Researcher: A helical tyrosine lies in the midst of the site on our target, a transglycosylase SLT domain protein from Gammaproteobacteria.

The target sequence is: MFYASTTFFKDCFNNAARDYQLDANLLLAIAYRESAFKPNAINYVSPSSYAIGLMQIHSQNFNELARFGITDQQLREESCLNVYTCAYYLAKFR

The starting nanobody is: QVQLVESGGGLVQAGGSLRLSCAASGFTISDYYNAWYRQAPGKQRELVAAIFSSGSTKYADFVKGRFTISRGNAKNTVYLQMNSLSVEDTAVYYCATLVFGLRVGISLYWGQGTQVTVSS

Computed backbone of the complex, before any changes:
């Protein structure tokens, strides 16, 4: 299931899926469900509980990701990093 | 054990060219996502260019065809060829590598940066 907007990020989805041995269509489905492919999406539950970007990475993960050198600003601004981060968590928990 | 060392920066006249190098050790550069970022004084660090493990590339809109990211696998090095430089390109340039995998997790490693200064 592809939408016209998925072409903006195709390399991000294809490479992250390849690199984490996931189905690229799973990553696309998550992006559609979570943000409708809007890379600047932010959804707040509270001031300290929110999700950002194309894959809606939740703020509860930000301290861990910062220790890995990945900042919340990057997750907001860099869609490929947002996709790779989602792929990492999917691979970690399967 | 992972290290990234940038070189190739310097002072260059507007319209000129520079080639930045990022030598990697402790891992094989072509296995991962590699990127160049830049940071001008008083500004936030921003993505310039990226190359995926597959070899495909992406560029920030401001690059407008002037820069090319590539890698030399024999030298375990990522390059940024910068042409048609303007004063707005003045910044510290950093290379970064996203190291990933089922056993290694996810980590973004940074080099120390190399200064690029474009004079009018």
């Amino acid at each position: 299931m592809f939408y016209a907007s998925t072409t903006f990020f195709k390399d991000c989805f294809n490479n992250a899926a390849r690199d984490y041995q996931l189905d690229a269509n799973l990553l696309l489905a998550i992006a559609y469900r979570e943000s409708a492919f809007k890379p600047n999406a932010i959804n707040y539950v509270s001031p300290s509980s929110y999700a950002i970007g194309l894959m809606q990475i939740h703020s509860q993960n930000f301290n861990e990701l910062a220790r890995f050198g990945i900042t919340d600003q990057q997750l907001r601004e860099e869609s490929c990093l947002n996709v790779y981060t989602c792929a990492y968590y999917l691979a970690k928990f399967r | 054990q992972v290290q990234l060392v940038e070189s190739g920066g310097g002072l260059v006249q507007a319209g000129g060219s520079l080639r930045l190098s990022c030598a990697a050790s402790g891992f094989t550069i072509s296995d991962y996502y590699n990127a160049w970022y830049r940071q001008a004084p008083g500004k936030q660090r921003e993505l310039v260019a990226a190359i995926f493990s597959s070899g495909s590339t992406k560029y920030a809109d401001f690059v407008k065809g002037r820069f090319t990211i590539s890698r030399g696998n024999a030298k375990n090095t990522v390059y940024l060829q910068m042409n048609s430089l303007s004063v707005e390109d003045t910044a510290v340039y950093y290379c970064a590598t996203l190291v990933f995998g089922l056993r290694v997790g996810i980590s973004l490693y940074w080099g120390q940066g190399t200064q690029v200064t474009v004079s009018s």

How do they meet?

Modeller: The structures and binding effects here are all computed, not measured. Numbering runs sequentially along each chain, with no antibody scheme. That tyrosine is target Tyr84, contacted by binder Phe52 in CDR2 and by Leu98 and Phe100 in CDR3. CDR2 serines hydrogen-bond to target Asn15 and Asp19, while framework Tyr37 reaches target Glu78.

Researcher: Is I106V in the binder's CDR3 favourable for binding?

Modeller: No, it is predicted to be very unfavourable. Ile106 rests against target Phe68, Ile70 and Tyr88, and with valine the binder has no reliable placement. Losing a methyl group may leave this hydrophobic patch underfilled.

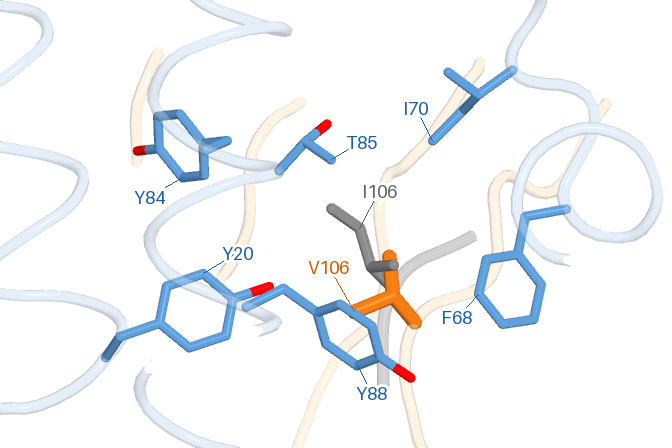
I106V near target Phe68, Ile70 and Tyr88, with the old side chain gray, the new one orange and target residues blue. Throughout, dashed lines are the polar contacts of just the one model drawn; the text follows the consensus of the predictions, so the two can differ.

Researcher: Is L108R, also in CDR3, a gain-of-affinity substitution?

Modeller: Yes, predicted affinity improves, and this becomes the current lead. Arg108 keeps leucine's backbone hydrogen bond to target Phe68, adding a salt bridge to Glu78 and packing against Leu81. The charge pairing probably helps, although binder Gln44 loses its bond to target Gln73.

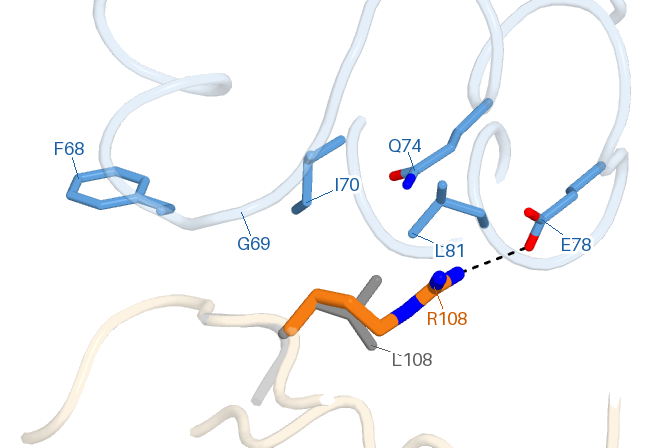
L108R with target Phe68, Glu78 and Leu81.

Researcher: Would I regret ordering S54D in CDR2?

Modeller: Probably; modelled binding gets worse. Ser54 hydrogen-bonds to target Asn15. Aspartate does too, and adds a backbone bond there and a salt bridge to target Arg18, so the contacts don't explain the decline.

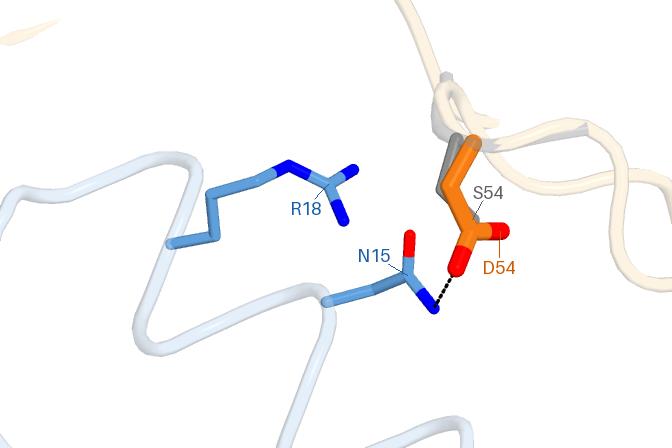
S54D with target Asn15 and Arg18.

Researcher: Could you say whether nearby S56P is favourable?

Modeller: It is strongly unfavourable in the prediction. Ser56 hydrogen-bonds to target Asn15, while the proline candidate yields no trustworthy complex. Proline removes the hydroxyl and constrains the backbone, either of which could disturb CDR2.

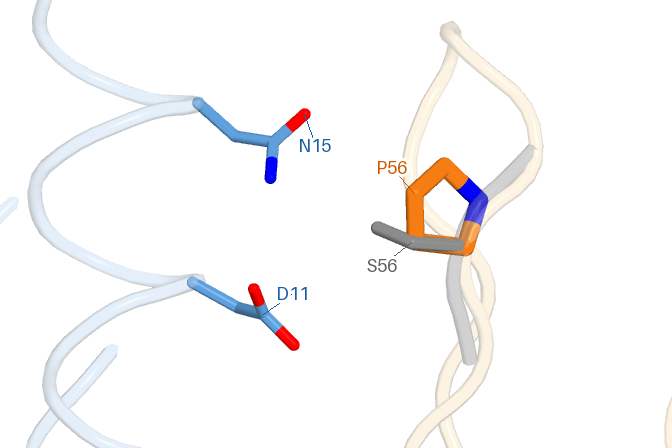
S56P with target Asp11 and Asn15.

Researcher: Does I106W gain affinity?

Modeller: No, computed affinity drops sharply. In the current lead, Ile106 touches target Ile70 and Tyr88. With tryptophan no convincing arrangement emerges, perhaps because its large ring system cannot fit between them.

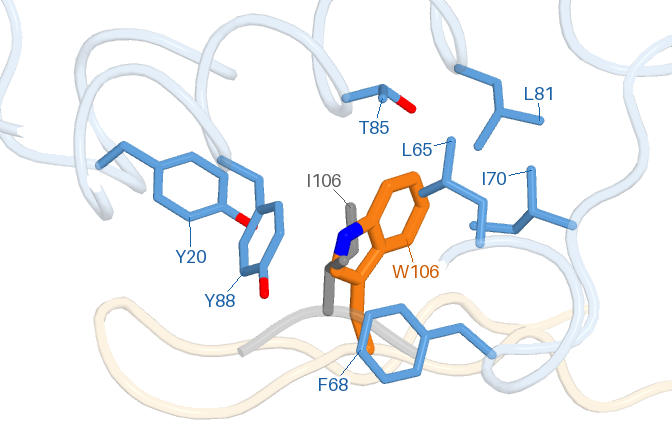
I106W with target Phe68, Ile70 and Tyr88.

Researcher: Is S56Y an order I'd regret?

Modeller: Probably; binding is expected to be much worse. Serine's bond to target Asn15 gives way to an uncertain docking. Tyrosine has a hydroxyl too, but carries it on a bulky ring, plausibly too far out to serve the same partner.

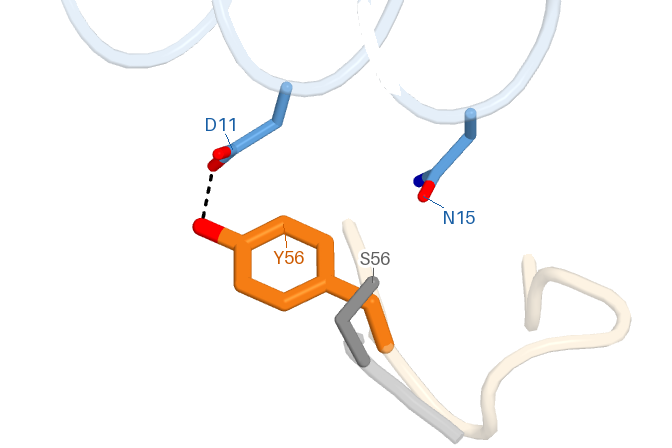
S56Y with target Asp11 and Asn15.

Researcher: Is R108K a favourable change?

Modeller: No, the prediction is far poorer. Arg108 pairs with target Glu78 and contacts Phe68 and Leu81, whereas the lysine candidate cannot be placed with confidence. Positive charge alone seems insufficient; arginine's reach and flat, hydrogen-bonding tip may matter.

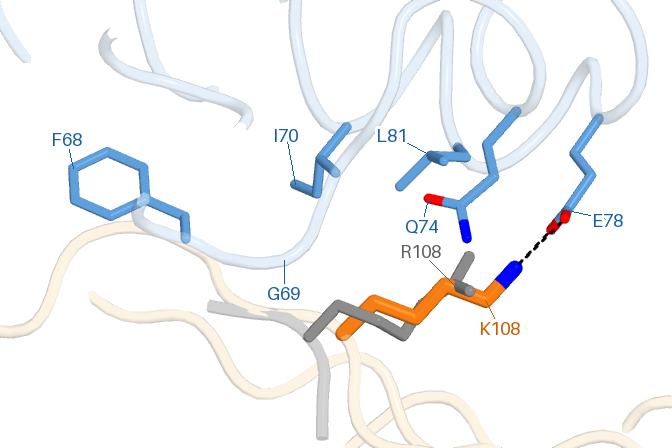
R108K with target Phe68, Glu78 and Leu81.

Researcher: Does F52Y in CDR2 raise affinity?

Modeller: No, it greatly reduces predicted affinity. Phe52 lies among target Asp11, Cys12, Asn15, Cys80 and Tyr84, and tyrosine leaves the binding geometry unresolved. There may be no room for an extra hydroxyl at the ring's tip.

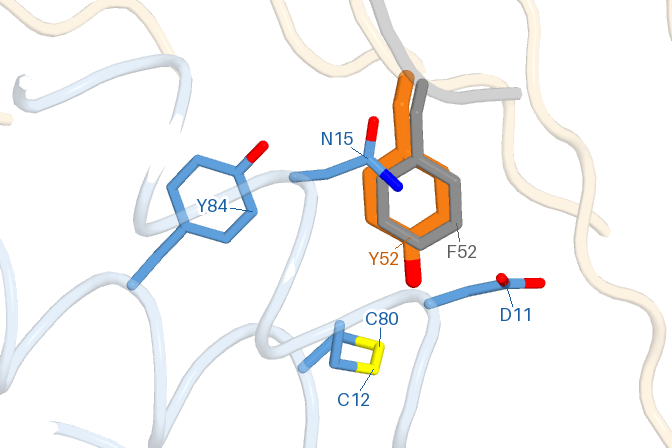
F52Y with target Asp11, Cys12, Asn15, Cys80 and Tyr84.

Researcher: Would I regret K58M, further along CDR2?

Modeller: No, it improves modelled binding and joins L108R in the current lead. Lys58 hydrogen-bonds to the backbone of target Phe8, while methionine packs against target Cys12 and Cys80. An uncharged, flexible chain plausibly suits those nonpolar neighbours better.

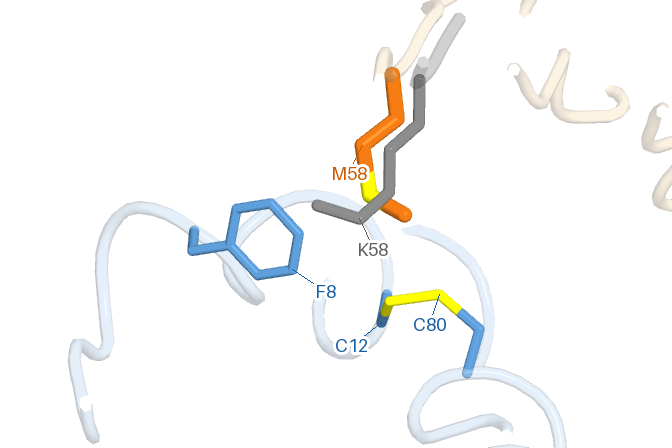
K58M with target Phe8, Cys12 and Cys80.

Researcher: Does L98N in CDR3 favour binding?

Modeller: No, it is computed to be highly unfavourable. Leu98 sits against target Leu81 and Tyr84, and asparagine gives no dependable docking. Though similar in size, its polar amide is probably a poor match for that greasy surface.

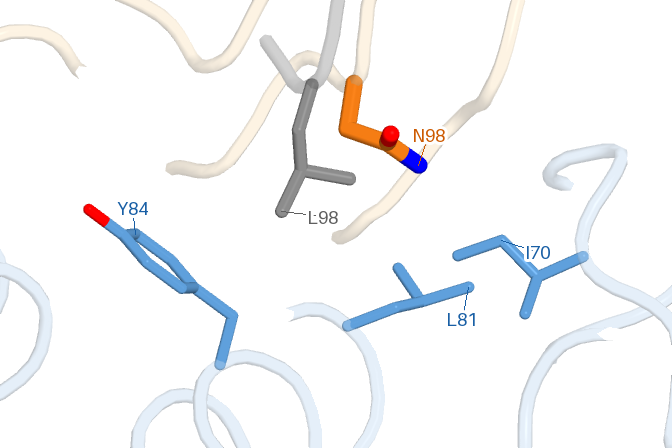
L98N with target Ile70, Leu81 and Tyr84.

Researcher: Is F52S a gain-of-affinity substitution?

Modeller: Yes, predicted affinity rises, making the current lead F52S/K58M/L108R. The ring's contacts with target Asp11, Cys12, Asn15, Cys80 and Tyr84 go, and serine touches Phe8 instead. Binder Ser53 gains a hydrogen bond to target Asn15, binder Tyr59 meets target Tyr3, and binder Gln44 regains its bond to target Gln73. A small residue may let CDR2 settle differently.

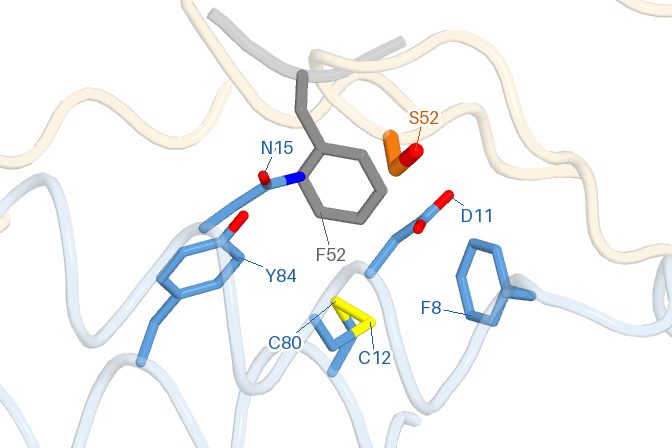
F52S with target Phe8, Asn15, Cys80 and Tyr84.

Researcher: Would ordering L98S be a cause for regret?

Modeller: Probably; computed binding is far weaker. Leu98 now contacts target Ile70, Leu81 and Tyr84, but serine only grazes Leu81. Binder Ile106 also loses target Tyr84, suggesting that the missing bulk loosens neighbouring packing.

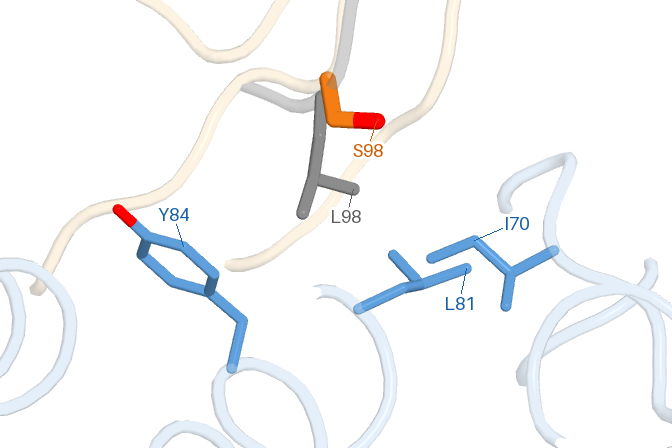
L98S with target Ile70, Leu81 and Tyr84.

Researcher: Is L98F favourable?

Modeller: No, it is modelled as much worse. Phenylalanine retains target Ile70 and Leu81 but loses Tyr84, as does binder Ile106. Hydrogen bonds from binder Ser54 to target Asn15 and binder Gly101 to target Tyr20 also disappear. Hydrophobicity alone is apparently not enough.

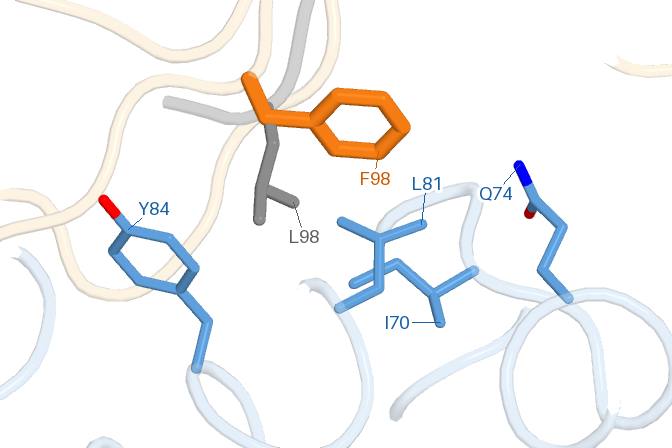
L98F with target Ile70, Leu81 and Tyr84.

Researcher: Does L98W increase affinity?

Modeller: No, predicted affinity is about unchanged, and the current lead keeps leucine. Tryptophan also holds target Ile70 and Leu81 without Tyr84. New contacts, from binder Tyr33 to target Leu81 and binder Arg108 to target Gly69, may offset losses such as Tyr33's bond to target Glu78. Why it fares so much better than phenylalanine remains unclear.

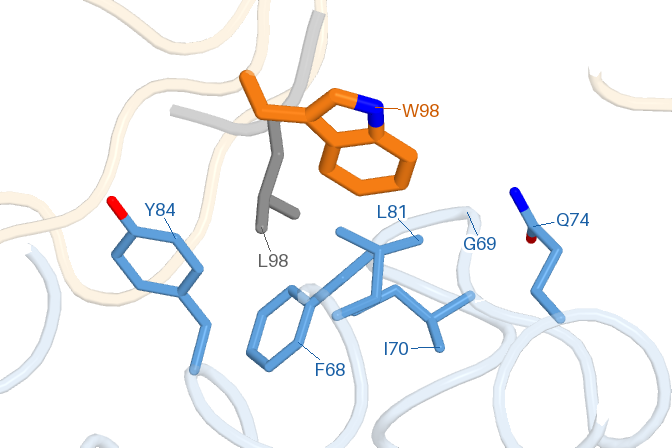
L98W with target Gly69, Ile70, Leu81 and Tyr84.

Researcher: Would I regret ordering Y33R in CDR1?

Modeller: Probably; expected binding falls steeply. Tyr33 lies against target Phe8, Cys80 and Tyr84 and hydrogen-bonds to Glu78. Arginine produces no credible complex. It could in principle pair with the glutamate, but likely cannot replace the ring's packing.

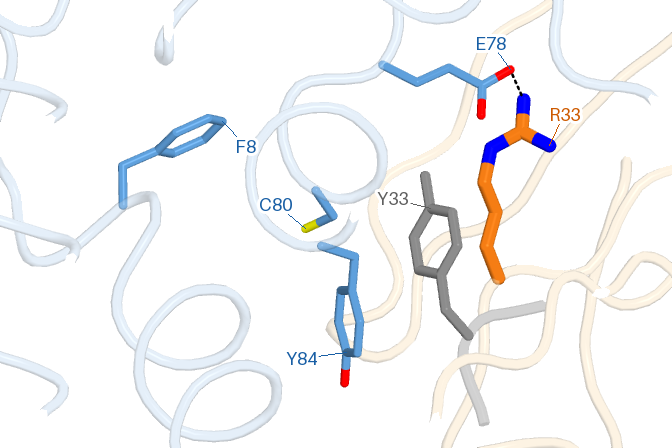
Y33R with target Phe8, Glu78, Cys80 and Tyr84.

Researcher: Could F100K in CDR3 be favourable?

Modeller: No, it is predicted to be very unfavourable. Phe100 contacts target Asp19, Tyr20 and Tyr84. Lysine keeps Asp19 and Tyr20 but loses Tyr84, with no salt bridge in return. Binder Leu98 also loses target Ile70, so the ring may support the surrounding packing.

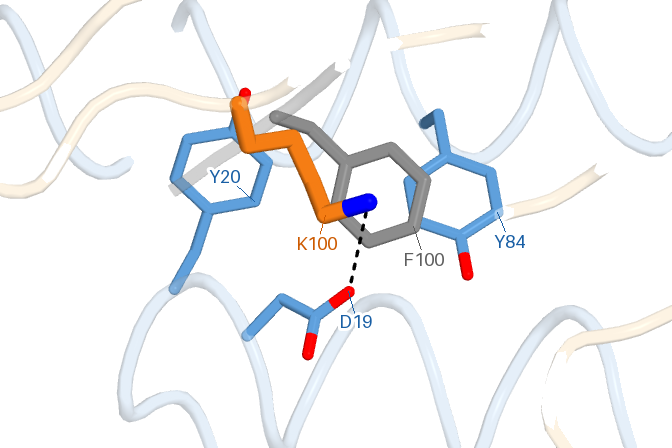
F100K with target Asp19, Tyr20 and Tyr84.

Researcher: Is there an affinity gain from L98R?

Modeller: No, there is a large predicted loss. Leucine's packing against target Ile70, Leu81 and Tyr84 gives way to a binder with no settled position. Burying a charge among those side chains is probably costly.

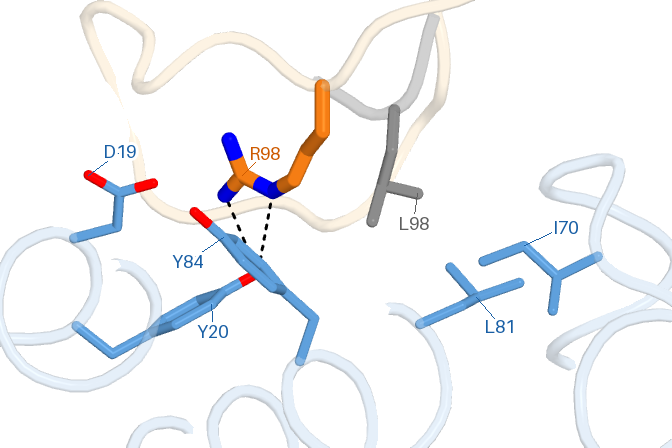
L98R with target Ile70, Leu81 and Tyr84.

Researcher: Is I106F something I'd regret ordering?

Modeller: Probably; modelled binding worsens. Phenylalanine keeps isoleucine's contacts with target Ile70, Tyr84 and Tyr88, loses Phe68 and reaches Leu65 and Thr85. Meanwhile binder Leu98 loses target Ile70, and framework contacts shift around target Gln73 and Gln74. The larger ring may gain its contacts at its neighbours' expense.

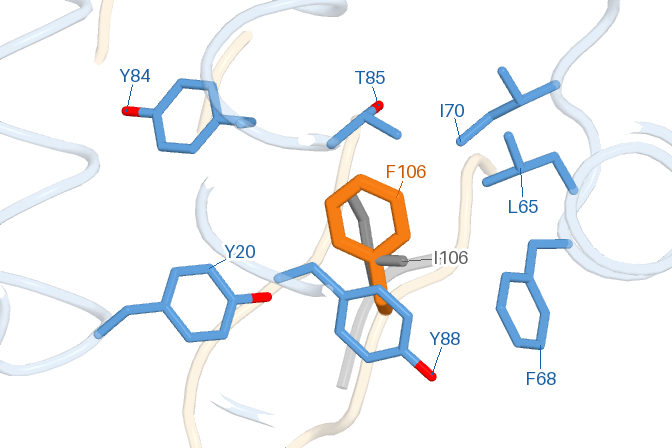
I106F with target Leu65, Phe68, Ile70, Tyr84, Thr85 and Tyr88.

Researcher: Which candidate is best overall?

Modeller: F52S/K58M/L108R, which is predicted to bind far better than the starting nanobody, with moderate confidence in its interface.

Its sequence is: QVQLVESGGGLVQAGGSLRLSCAASGFTISDYYNAWYRQAPGKQRELVAAISSSGSTMYADFVKGRFTISRGNAKNTVYLQMNSLSVEDTAVYYCATLVFGLRVGISRYWGQGTQVTVSS

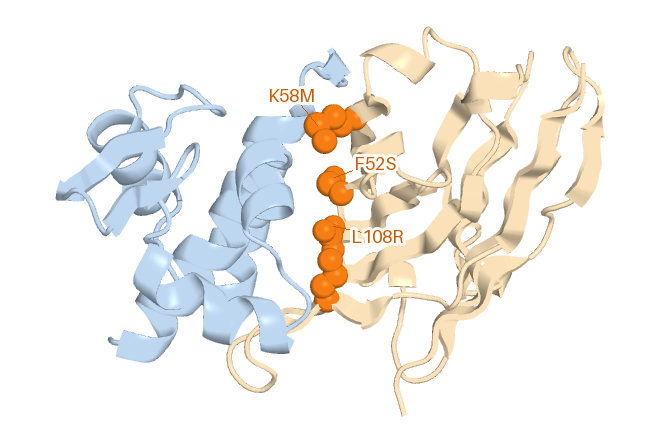
The whole final complex, with the target pale blue, the binder pale orange and the F52S/K58M/L108R side chains as orange spheres.

Researcher: What does this target want from a binder?

Modeller: The predictions favour closely fitted hydrophobic side chains around target Tyr84. Binder Leu98 and Ile106 cover the patch it forms with Ile70, Leu81 and Tyr88, while binder Tyr33 and Phe100 supply aromatic rings. Target Glu78 is best served by arginine at binder position 108, alongside hydrogen bonds from binder Tyr33 and Tyr37.

In CDR2, they favour small serines at 52, 54 and 56, by target Phe8, Asp11 and Asn15, and nonpolar methionine at 58. In the final model that methionine lies against target Phe2, Ala4 and Phe8, while binder Thr57 and Tyr59 pair backbones with target Ser5 and Tyr3.

They disfavour polar or charged residues at binder position 98, and phenylalanine too, though tryptophan is tolerated. They also argue against resizing Ile106, putting tyrosine at 52 or 56, proline at 56, aspartate at 54 or lysine at 108, and trading the rings at 33 and 100 for positive charges.